An antibody Fv against Rab-7B: reading the interface through its variants

The target is the Ras-related protein Rab-7B from Dictyostelia, a small GTPase of the family that directs membrane traffic. The site is mostly helical, with some loop residues at its edge, and mixes charged side chains with hydrophobic ones. The structures and binding effects described here may be plausible, but all are computed and none is measured.

Target sequence: MTKGRKIIKVVIIGEKSVGKTSILRRYVDKRFVTLKPTIGVDFVMVSENMVTLQLWDTSGQERFRSLEISYYRGADYCILVFDVTNEKTLYDLKLWRDDFIEKTEIRDPILFPFIILGNKIDDPNRVVTEKAAIQWCKDNIGGNLTYFDTSAKDNINIEQVFKHISNQCENQPQSNEIPPEQLISLTEKKSNQSSCC

Starting Fv: VH: QVQLVQSGAEVKKPGSSVKVSCKASGGSVYDFGVSWVRQAPGQGLEWMGGINLRFGRINYAQKFQGRVTITADESTSTAYMELSSLRSEDTAVYYCARADLGLGGVLDIWGQGTMVTVSS VL: DIQMTQSPSTLSASVGDRVTITCRASRDIGKNLAWYQQKPGKAPKLLIYLASKLQSGVPSRFSGSGSGTEFTLTISSLQPDDFATYYCQQNFRYLRYTFGGGTKVEIK

The two are predicted to dock like this:
């Protein structure tokens, strides 16, 4: 297996100021990654076990009321982030999920793997409990979802989220395609998405 | 405390258009979605479409696509529904309702309804 | 579009009766279902959201159950104020709704 690793596209969406970029920055800290120059970062490539995660951070795009389909196209996972100190950001996830489903034209959204992150659990002003968030998501998002409490500030559960994704994708070793330049380069790269799971 | 108050009853001729307004008080039409639902005499409820300004989303039921236009004006906190090419079967009460995300997008607050009569 | 089939279309009952109204969705909608009550000449009123949760101010004799494709509204002991028409509505996707055909509950 000297060829490229299997590439898994992960889209990270949610309201502004819930910490999407902070989660991504915490995860990539001191990791071997491929980055764009500091202007106009569209995605980051990170090697995790036997797969390469292509992470798309949509922060800064929320002000345009809609994200371009290119951010969503080919996504294998969708991470929905809310702020546990602001329950409206939890409720907003229904609109973010619906926007994702509409633009990707997923035929059966019940089967698509959504990952829900309740971020900022380090903040003493928490108003959304883990139990309440899970129940709300089961009732309103439904389907194939997984939940994590997270803190980018205190580095709680950040690695666990992305290892969860990589572990689920390792069940298909014949599809391990790792671009050689991504293993040794810090230069930003854009890769085609391949199906996982 | 959100209240939705609709414009008054209208009598229209076939082929014309009607525009019904829905003014929100105690809240802003920017902060929640507004749906339009109609009910012909003796009939059930029929969802026509809705708008959410914050997300720039406008959706129409397929039956009304091409004849209905839904807009909203944040500065006056008012939503509008315009139905064109009216027919006698468009005679109905037209309701606006808030689609509240906190309750999964259900219609938790309704306007009083606007009777539109289409007759020759 | 998601089709909502409601039954029965009309139901005759006496005060004190237990009343059950059913609603079926053409696809799995999870718990994204609401129930409304409408009296003649009035706007509909939200009773139940998320299939089973009571809206504030709704009497506890009303209850909802179900998930996926099959849902029920139950009135445990019918009161005179409960003679009305009841509608189910799916909200699986925001602002893409469909109502059931309605159930008129009439005095026997």
């Amino acid at each position: 297996m000297t060829k490229g690793r299997k590439i898994i596209k992960v889209v990270i969406i949610g309201e502004k100021s819930v910490g999407k970029t902070s989660i991504l920055r915490r995860y990539v800290d001191k990791r071997f990654v491929t980055l764009k120059p500091t202007i106009g970062v569209d995605f980051v490539m990170v090697s995790e076990n036997m797969v390469t995660l292509q992470l798309w951070d949509t922060s800064g795009q929320e002000r345009f009321r809609s994200l371009e389909i290119s951010y969503y196209r080919g996504a294998d996972y969708c991470i929905l982030v809310f702020d546990v100190t602001n329950e409206k950001t939890l409720y907003d996830l229904k609109l973010w999920r619906d926007d994702f489903i509409e633009k990707t034209e997923i035929r059966d959204p019940i089967l698509f793997p959504f990952i829900i992150l309740g971020n900022k659990i380090d903040d003493p002003n928490r108003v959304v409990t883990e139990k309440a968030a899970i129940q709300w998501c089961k009732d309103n998002i439904g389907g194939n979802l997984t939940y994590f409490d997270t803190s980018a500030k205190d580095n709680i559960n950040i690695e666990q989220v992305f290892k969860h994704i990589s572990n689920q994708c390792e069940n298909q070793p014949q599809s391990n395609e790792i671009p050689p330049e991504q293993l040794i380069s810090l230069t930003e790269k854009k890769s085609n998405q391949s199906s996982c799971c | 405390q959100v209240q939705l108050v609709q414009s008054g009853a209208e009598v229209k001729k076939p082929g014309s258009s009607v525009k019904v307004s829905c003014k929100a008080s105690g809240g802003s039409v920017y902060d929640f979605g507004v749906s339009w639902v109609r009910q012909a005499p003796g009939q059930g409820l029929e969802w026509m479409g809705g708008i959410n300004l914050r997300f720039g989303r406008i959706n129409y039921a397929q039956k009304f696509q091409g004849r209905v236009t839904i807009t909203a004006d944040e500065s006056t906190s008012t939503a509008y529904m315009e139905l064109s090419s009216l027919r006698s079967e468009d005679t109905a009460v037209y309701y606006c309702a808030r689609a509240d995300l906190g309750l999964g997008g259900v219609l938790d607050i309704w306007g009083q309804g606007t009777m539109v009569t289409v007759s020759s | 579009d998601i089709q909502m089939t409601q039954s029965p279309s009309t139901l005759s009952a006496s005060v004190g009766d237990r009343v059950t109204i059913t609603c079926r969705a053409s696809r799995d909608i999870g718990k994204n279902l609401a129930w409304y009550q409408q009296k003649p000449g009035k706007a509909p009123k939200l009773l139940i959201y998320l299939a089973s949760k009571l809206q504030s101010g709704v009497p506890s004799r009303f209850s909802g159950s179900g998930s996926g494709t099959e849902f029920t509204l139950t009135i445990s002991s019918l009161q005179p104020d409960d003679f009305a028409t009841y509608y189910c509505q799916q909200n699986f996707r925001y602002l893409r709704y469909t109502f059931g055909g309605g159930t008129k509950v009439e005095i026997k």

Binder residues are marked HC for the heavy chain or LC for the light chain, and unmarked residues belong to the target. Numbering runs sequentially along each chain rather than following an antibody scheme. Each variant is built on, and compared with, the template, meaning the best design so far.

The first variant combines HC L53I in CDR-H2 with HC L101V in CDR-H3. HC L53 only grazes R65, while HC L101 rests against L95. The predicted interaction with the target suffers, and the starting design remains the template. No reliable pose emerges, so new contacts cannot be read. Both replacements branch next to the backbone, and the shorter valine may struggle to reach L95.

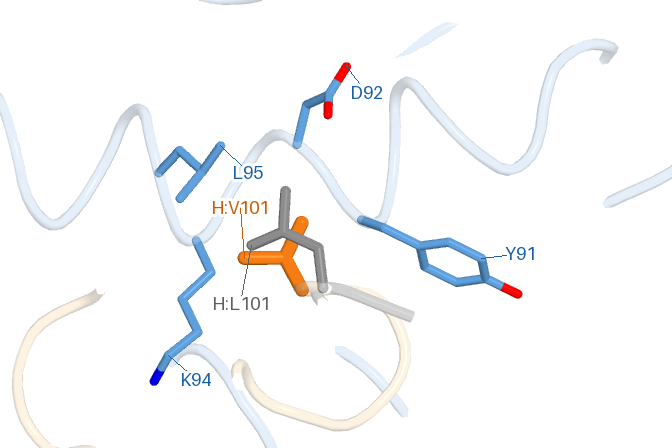
HC L101V beside Y91, D92, K94 and L95, with the old side chain gray, the new one orange and target residues blue. Throughout, dashed lines are the polar contacts of just the one model drawn; the discussion ignores those that don't recur across predictions.

Next come HC R57H and HC L101F. HC R57, in CDR-H2, forms salt bridges with D99 and E102, and HC L101 lies against L95. The model suggests that the pair leaves affinity lower than before, and it cannot place the Fv with confidence. Histidine is shorter than arginine and mostly neutral, so it probably serves those carboxylates poorly, though the phenylalanine may share the blame.

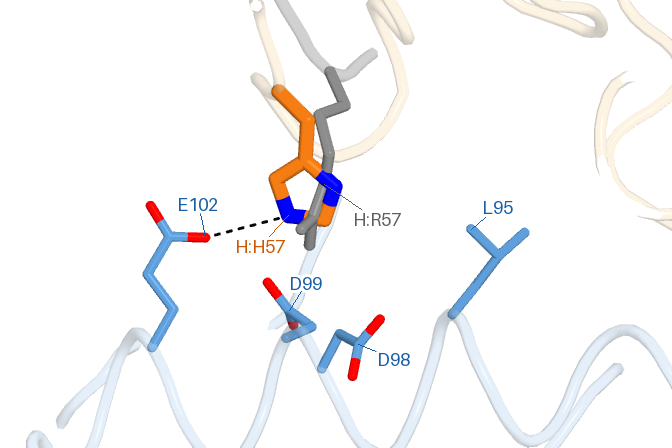
HC R57H with L95, D98, D99 and E102.

Consider HC R54Y with HC G102P. HC R54, in CDR-H2, pairs with the acidic E15 and D92, while HC G102, in CDR-H3, just brushes Y91 and W136. In the prediction this variant binds far better, and it becomes the template. HC Y54 leans on K88, and HC P102 packs against Y91 while its backbone hydrogen-bonds to W136. Elsewhere, HC F55 meets R65, and new backbone hydrogen bonds join HC G104 to N140 and LC F92 to R97. Tyrosine may suit the basic K88 better than arginine does, and proline may stiffen the loop in a useful shape, but the credit cannot be divided.

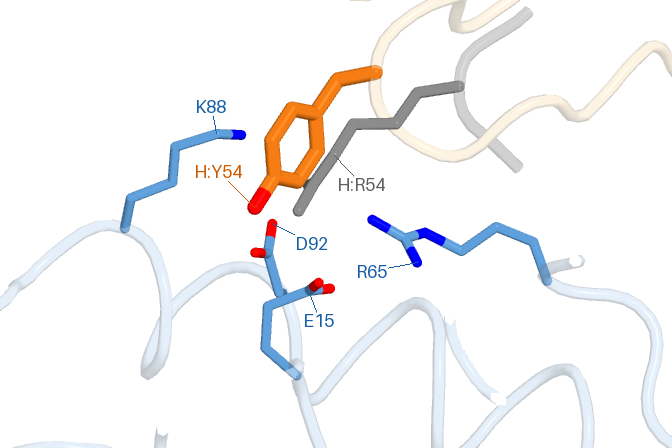
HC R54Y among E15, R65, K88 and D92.

HC Y54I, LC R27K, LC R93W and LC Y94H are worth a look together. HC Y54 rests on K88, and LC R27, in CDR-L1, skims P109. In CDR-L3, LC R93 lies against D98 and E102, forming a salt bridge with the latter, and LC Y94 covers L95 and makes a backbone hydrogen bond to D98. Predicted binding is badly impaired, with no dependable pose. Losing a positive charge beside acidic residues is one plausible cause among several.

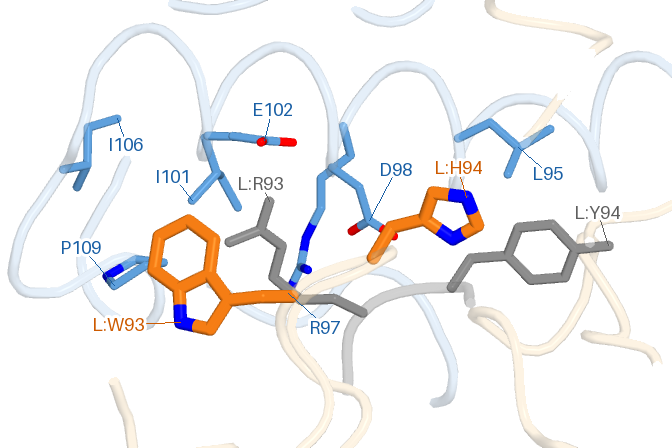
LC R93W and LC Y94H near L95, R97, D98, I101, E102, I106 and P109.

The next variant carries HC G104Y and LC K53Y. The backbone of HC G104 hydrogen-bonds to K94 and N140, and LC K53, in CDR-L2, pairs with D139. The modelled interaction suffers greatly and the pose becomes uncertain. A ring may not fit where glycine brings the backbone so close, and tyrosine cannot supply lysine's charge.

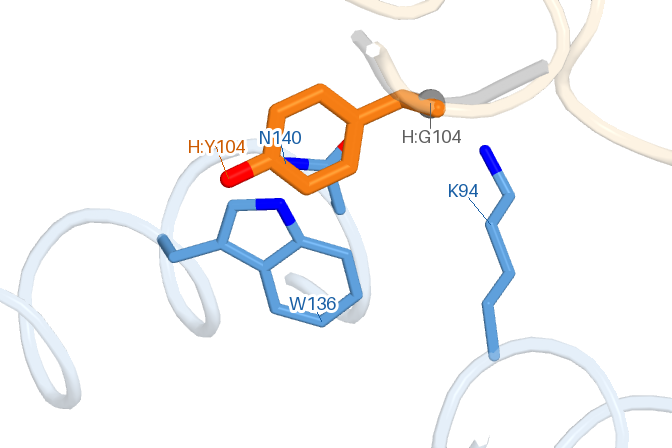
HC G104Y laid onto the template's pose, with K94, W136 and N140.

LC D28K and LC N32D both alter charge in CDR-L1, where LC D28 touches I110 and LC N32 hydrogen-bonds to K94. The model puts affinity far lower than before and finds no convincing arrangement. Aspartate might seem a natural partner for K94, but D139 is also nearby and could repel it. The charge reversal at LC 28 is an equally open suspect.

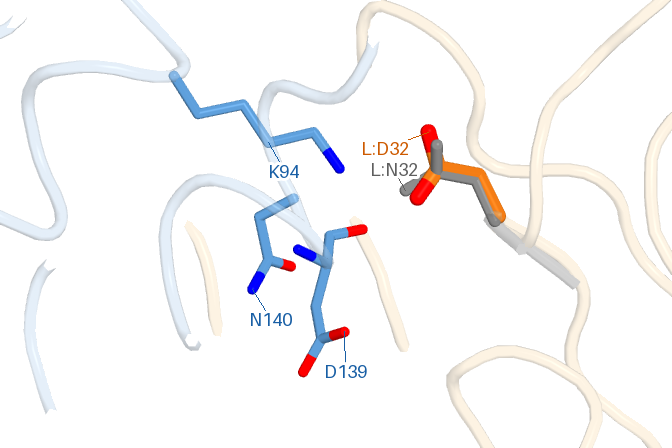
LC N32D laid onto the template's pose, with K94, D139 and N140.

Now take HC F55Q, LC N32Y, LC N91E and LC R93H. HC F55, in CDR-H2, sits against R65 and L95. LC N32 hydrogen-bonds to K94, as does the backbone of LC N91 in CDR-L3, and LC R93 engages D98 and E102. Computed binding worsens sharply, and the Fv has no settled position. Hydrophobic packing, the K94 hydrogen bonds and a salt bridge are all put at risk, so no single cause stands out.

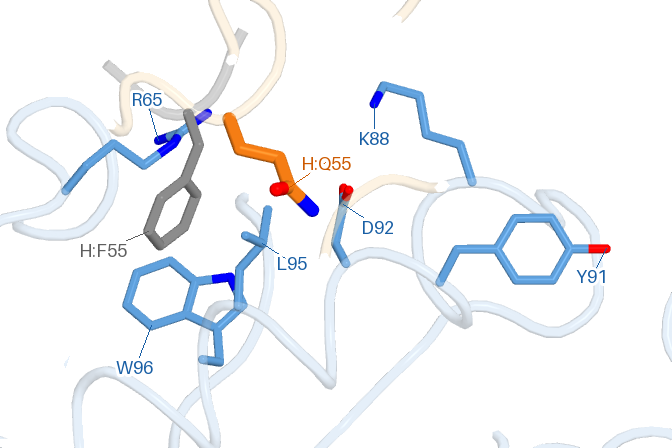
HC F55Q laid onto the template's pose, with R65, K88, Y91, D92, L95 and W96.

HC G104T with LC R27F revisits the glycine whose backbone holds K94 and N140, along with the arginine that skims P109. The pair severely impairs predicted binding and yields no trustworthy pose. Since LC R27 contributes so little contact, I suspect the threonine. Like tyrosine, it may deny CDR-H3 the close approach or backbone angles that glycine allows.

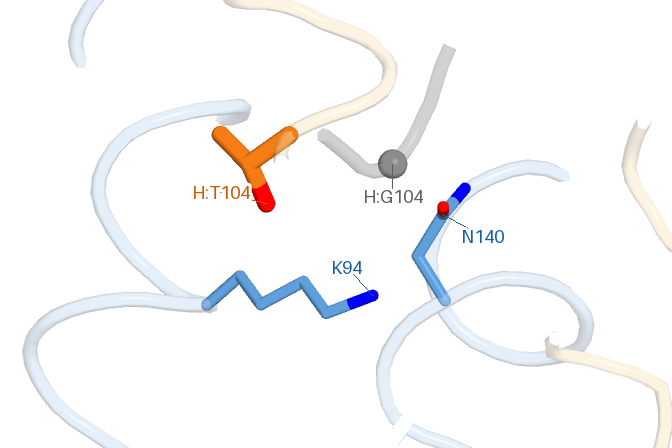
HC G104T laid onto the template's pose, with K94 and N140.

In the variant with HC L101M and LC N32W, the outgoing leucine contacts L95 and the outgoing asparagine hydrogen-bonds to K94. The expected interaction suffers heavily, again without a reliable pose. Methionine keeps the hydrophobic character but changes the shape, while tryptophan is much bulkier than asparagine and lacks its hydrogen-bond acceptor. Either could disturb the fit around K94 and L95.

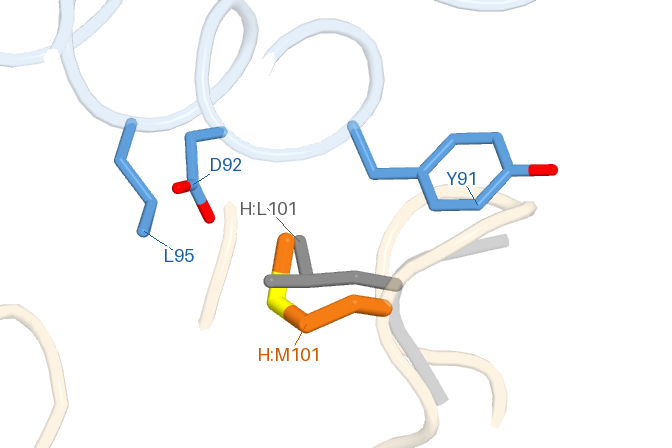
HC L101M laid onto the template's pose, with Y91, D92 and L95.

HC F55M and LC R93S replace the ring lying on R65 and L95 and the arginine lying along D98 and E102. The model suggests much lower affinity than before and leaves the placement unresolved. Methionine lacks the flat face of phenylalanine, and serine has neither the reach nor the charge of arginine, so both patches probably lose support.

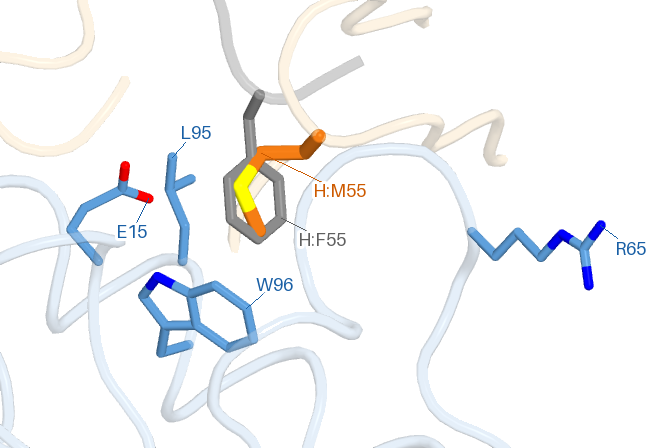
HC F55M with E15, R65, L95 and W96.

Consider HC F55H with HC L101F, where both outgoing residues touch L95 and HC F55 also meets R65. Predicted binding drops steeply, and no pose is convincing. Histidine keeps a ring but is smaller and more polar, and phenylalanine may crowd the space that leucine fills. The surface around L95 seems to be particular about shape as well as hydrophobicity.

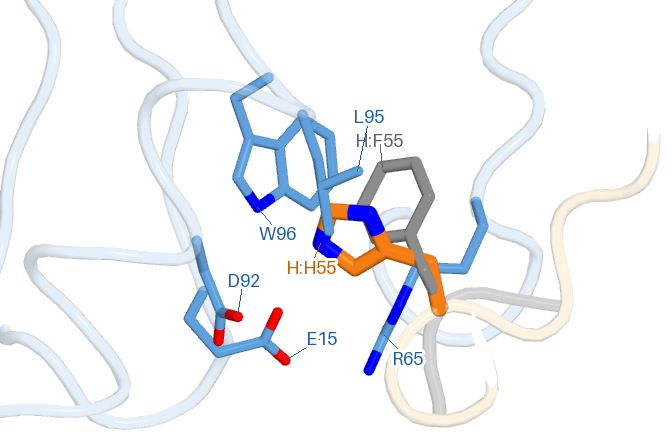
HC F55H laid onto the template's pose, with E15, R65, D92, L95 and W96.

HC L101M, HC P102L, LC F92Y and LC R93K span the two CDR3 loops. HC L101 contacts L95, and HC P102 rests on Y91 with a backbone hydrogen bond to W136. LC F92 touches P109 and bonds through its backbone to R97, while LC R93 engages D98 and E102. The set greatly impairs modelled binding and leaves the pose in doubt. Most of these replacements are conservative, and the contacts do not single out a cause, though losing proline could loosen CDR-H3.

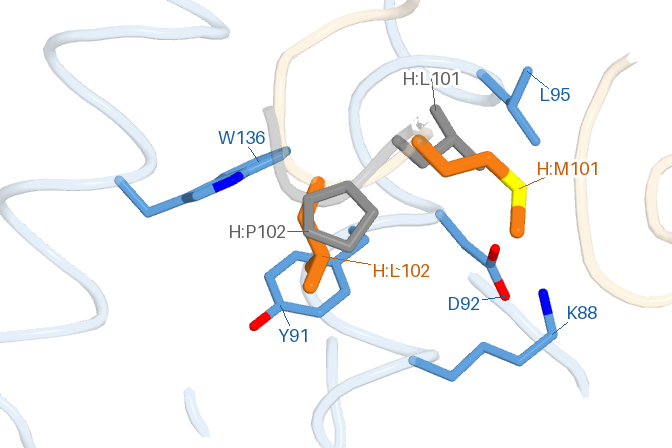
HC P102L and HC L101M laid onto the template's pose, with K88, Y91, D92, L95 and W136.

Another variant brings together HC V34I, HC G56D, HC D100F and HC L103S, spread over the heavy-chain CDRs. The first three positions have no persistent contact with the target, and HC L103 only brushes N140. The predicted interaction benefits, and this variant becomes the template. The new residues are just as detached, with HC S103 still only brushing N140. However, HC Y54 gains packing and hydrogen bonding with R65, and HC L101 now reaches K94. The effect is presumably indirect, perhaps through loop shape, and cannot be assigned to any one replacement.

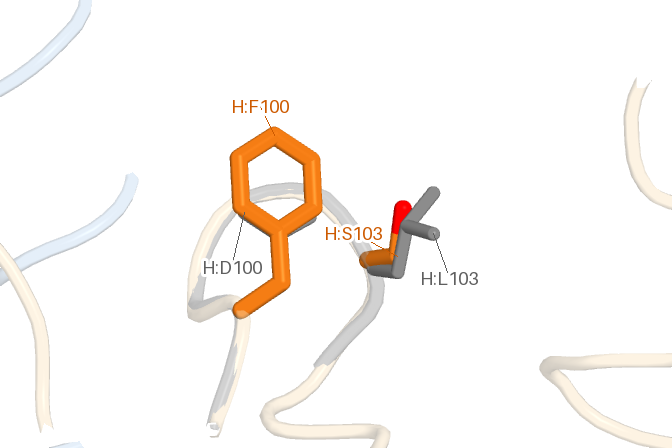
HC L103S and HC D100F, with no target residue close enough to be drawn.

Next are HC F55D, LC L50Y, LC F92Y and LC Y94Q. HC F55 lies against R65, L95 and W96, and LC L50, in CDR-L2, against D139 and N140. LC F92 contacts R97, P109 and I110, and LC Y94 covers L95, with their backbones bonding to R97 and D98 respectively. The model leaves affinity far lower than before and offers no firm pose. Putting aspartate and glutamine where aromatic rings covered L95 is a likely contributor.

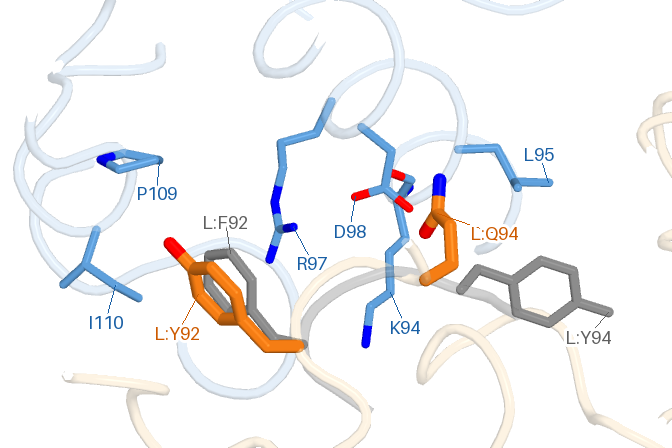
LC F92Y and LC Y94Q laid onto the template's pose, with K94, L95, R97, D98, P109 and I110.

Now take HC L101I with LC L50R. HC L101 nestles among Y91, K94 and L95, and LC L50 rests on D139 and N140. Computed binding is much worse, and the complex cannot be modelled with confidence. Arginine could in principle pair with D139, but LC K53 already does so, and more positive charge may be unwelcome. Isoleucine's different branching may also spoil a snug fit.

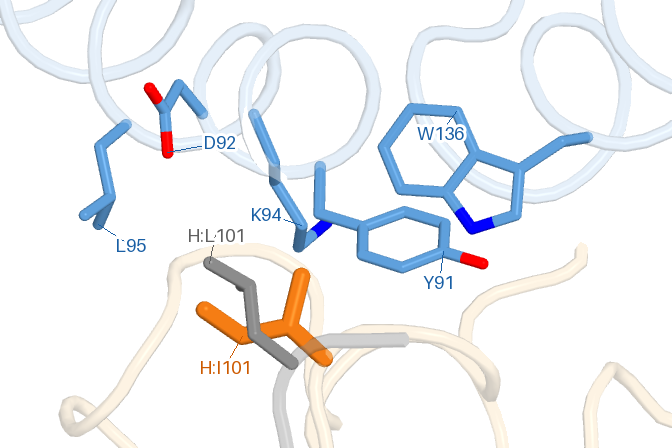
HC L101I with Y91, D92, K94, L95 and W136.

HC Y54R and HC P102G restore starting residues, here alongside LC F92Y and LC R96K. HC Y54 hydrogen-bonds to R65 and packs against it and K88, and HC P102 engages Y91 and W136. LC F92 contacts R97, P109 and I110, while LC R96, in CDR-L3, pairs with E102. Predicted binding is strongly impaired, so the template stays, but this time there is a pose to read.

HC R54 regains its salt bridges with E15 and D92 and packs against F64 and K88, at the price of placing its charge near that lysine. HC G102 keeps the backbone bond to W136 but gives up Y91. LC Y92 only grazes K94 and R97, and LC K96 has no lasting contact. Elsewhere HC D31 pairs with K88, while HC L101 loses K94 and LC D28 loses I110. The new ion pairs apparently fail to make up for the lost packing and light-chain grip.

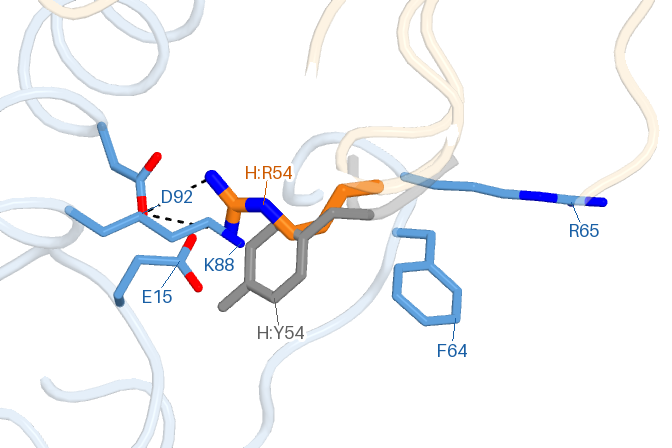
HC Y54R among E15, F64, R65, K88 and D92.

In the variant with LC K53A and LC F92L, the old lysine pairs with D139, and the old phenylalanine lies against R97, P109 and I110, its backbone bonding to R97. The predicted interaction suffers greatly, with no secure pose. Alanine cannot form the salt bridge, and leucine probably fits that patch less well than phenylalanine.

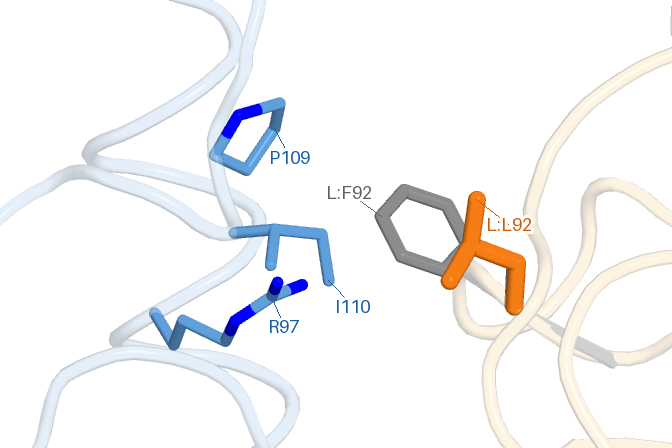
LC F92L with R97, P109 and I110.

The best design overall carries HC R54Y and HC G102P together with HC V34I, HC G56D, HC D100F and HC L103S, and its light chain is unchanged. It is predicted to bind far better than the start, with a confidently modelled interface.

Final Fv: VH: QVQLVQSGAEVKKPGSSVKVSCKASGGSVYDFGISWVRQAPGQGLEWMGGINLYFDRINYAQKFQGRVTITADESTSTAYMELSSLRSEDTAVYYCARAFLPSGGVLDIWGQGTMVTVSS VL: DIQMTQSPSTLSASVGDRVTITCRASRDIGKNLAWYQQKPGKAPKLLIYLASKLQSGVPSRFSGSGSGTEFTLTISSLQPDDFATYYCQQNFRYLRYTFGGGTKVEIK

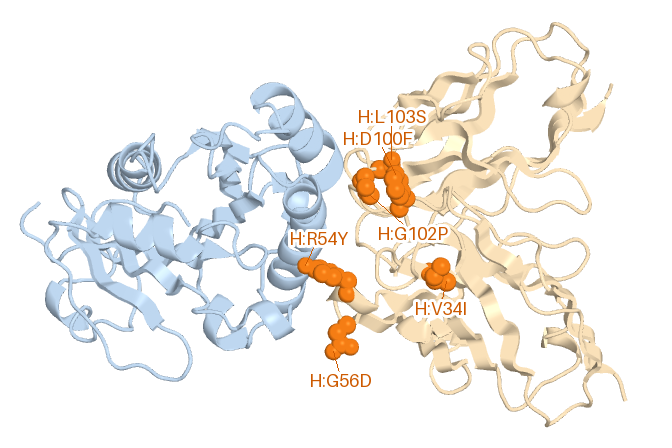
The whole final complex, with the target pale blue, the binder pale orange and side chains that differ from the start as orange spheres.

For this target, the predictions favor a close hydrophobic fit around L95, supplied by phenylalanine at HC 55, leucine at HC 101 and tyrosine at LC 94. Beside that core, they favor tyrosine at HC 54 against R65 and K88, proline at HC 102 against Y91, and phenylalanine at LC 92 against R97, P109 and I110. Glycine at HC 104 and asparagines at LC 32 and LC 91 hydrogen-bond to K94, and leucine at LC 50 covers D139 and N140. The acidic residues are best met by positive side chains, with HC R57 at D99, LC R93 and LC R96 at E102, and LC K53 at D139.

The predictions argue against bulk at HC 104, polar residues over L95, removing those positive charges, and assuming that a similar side chain or an extra salt bridge will help. Positions just outside the contact surface may offer more room for change. Because every variant carries several replacements, these preferences are inferences from combinations rather than verdicts on single residues.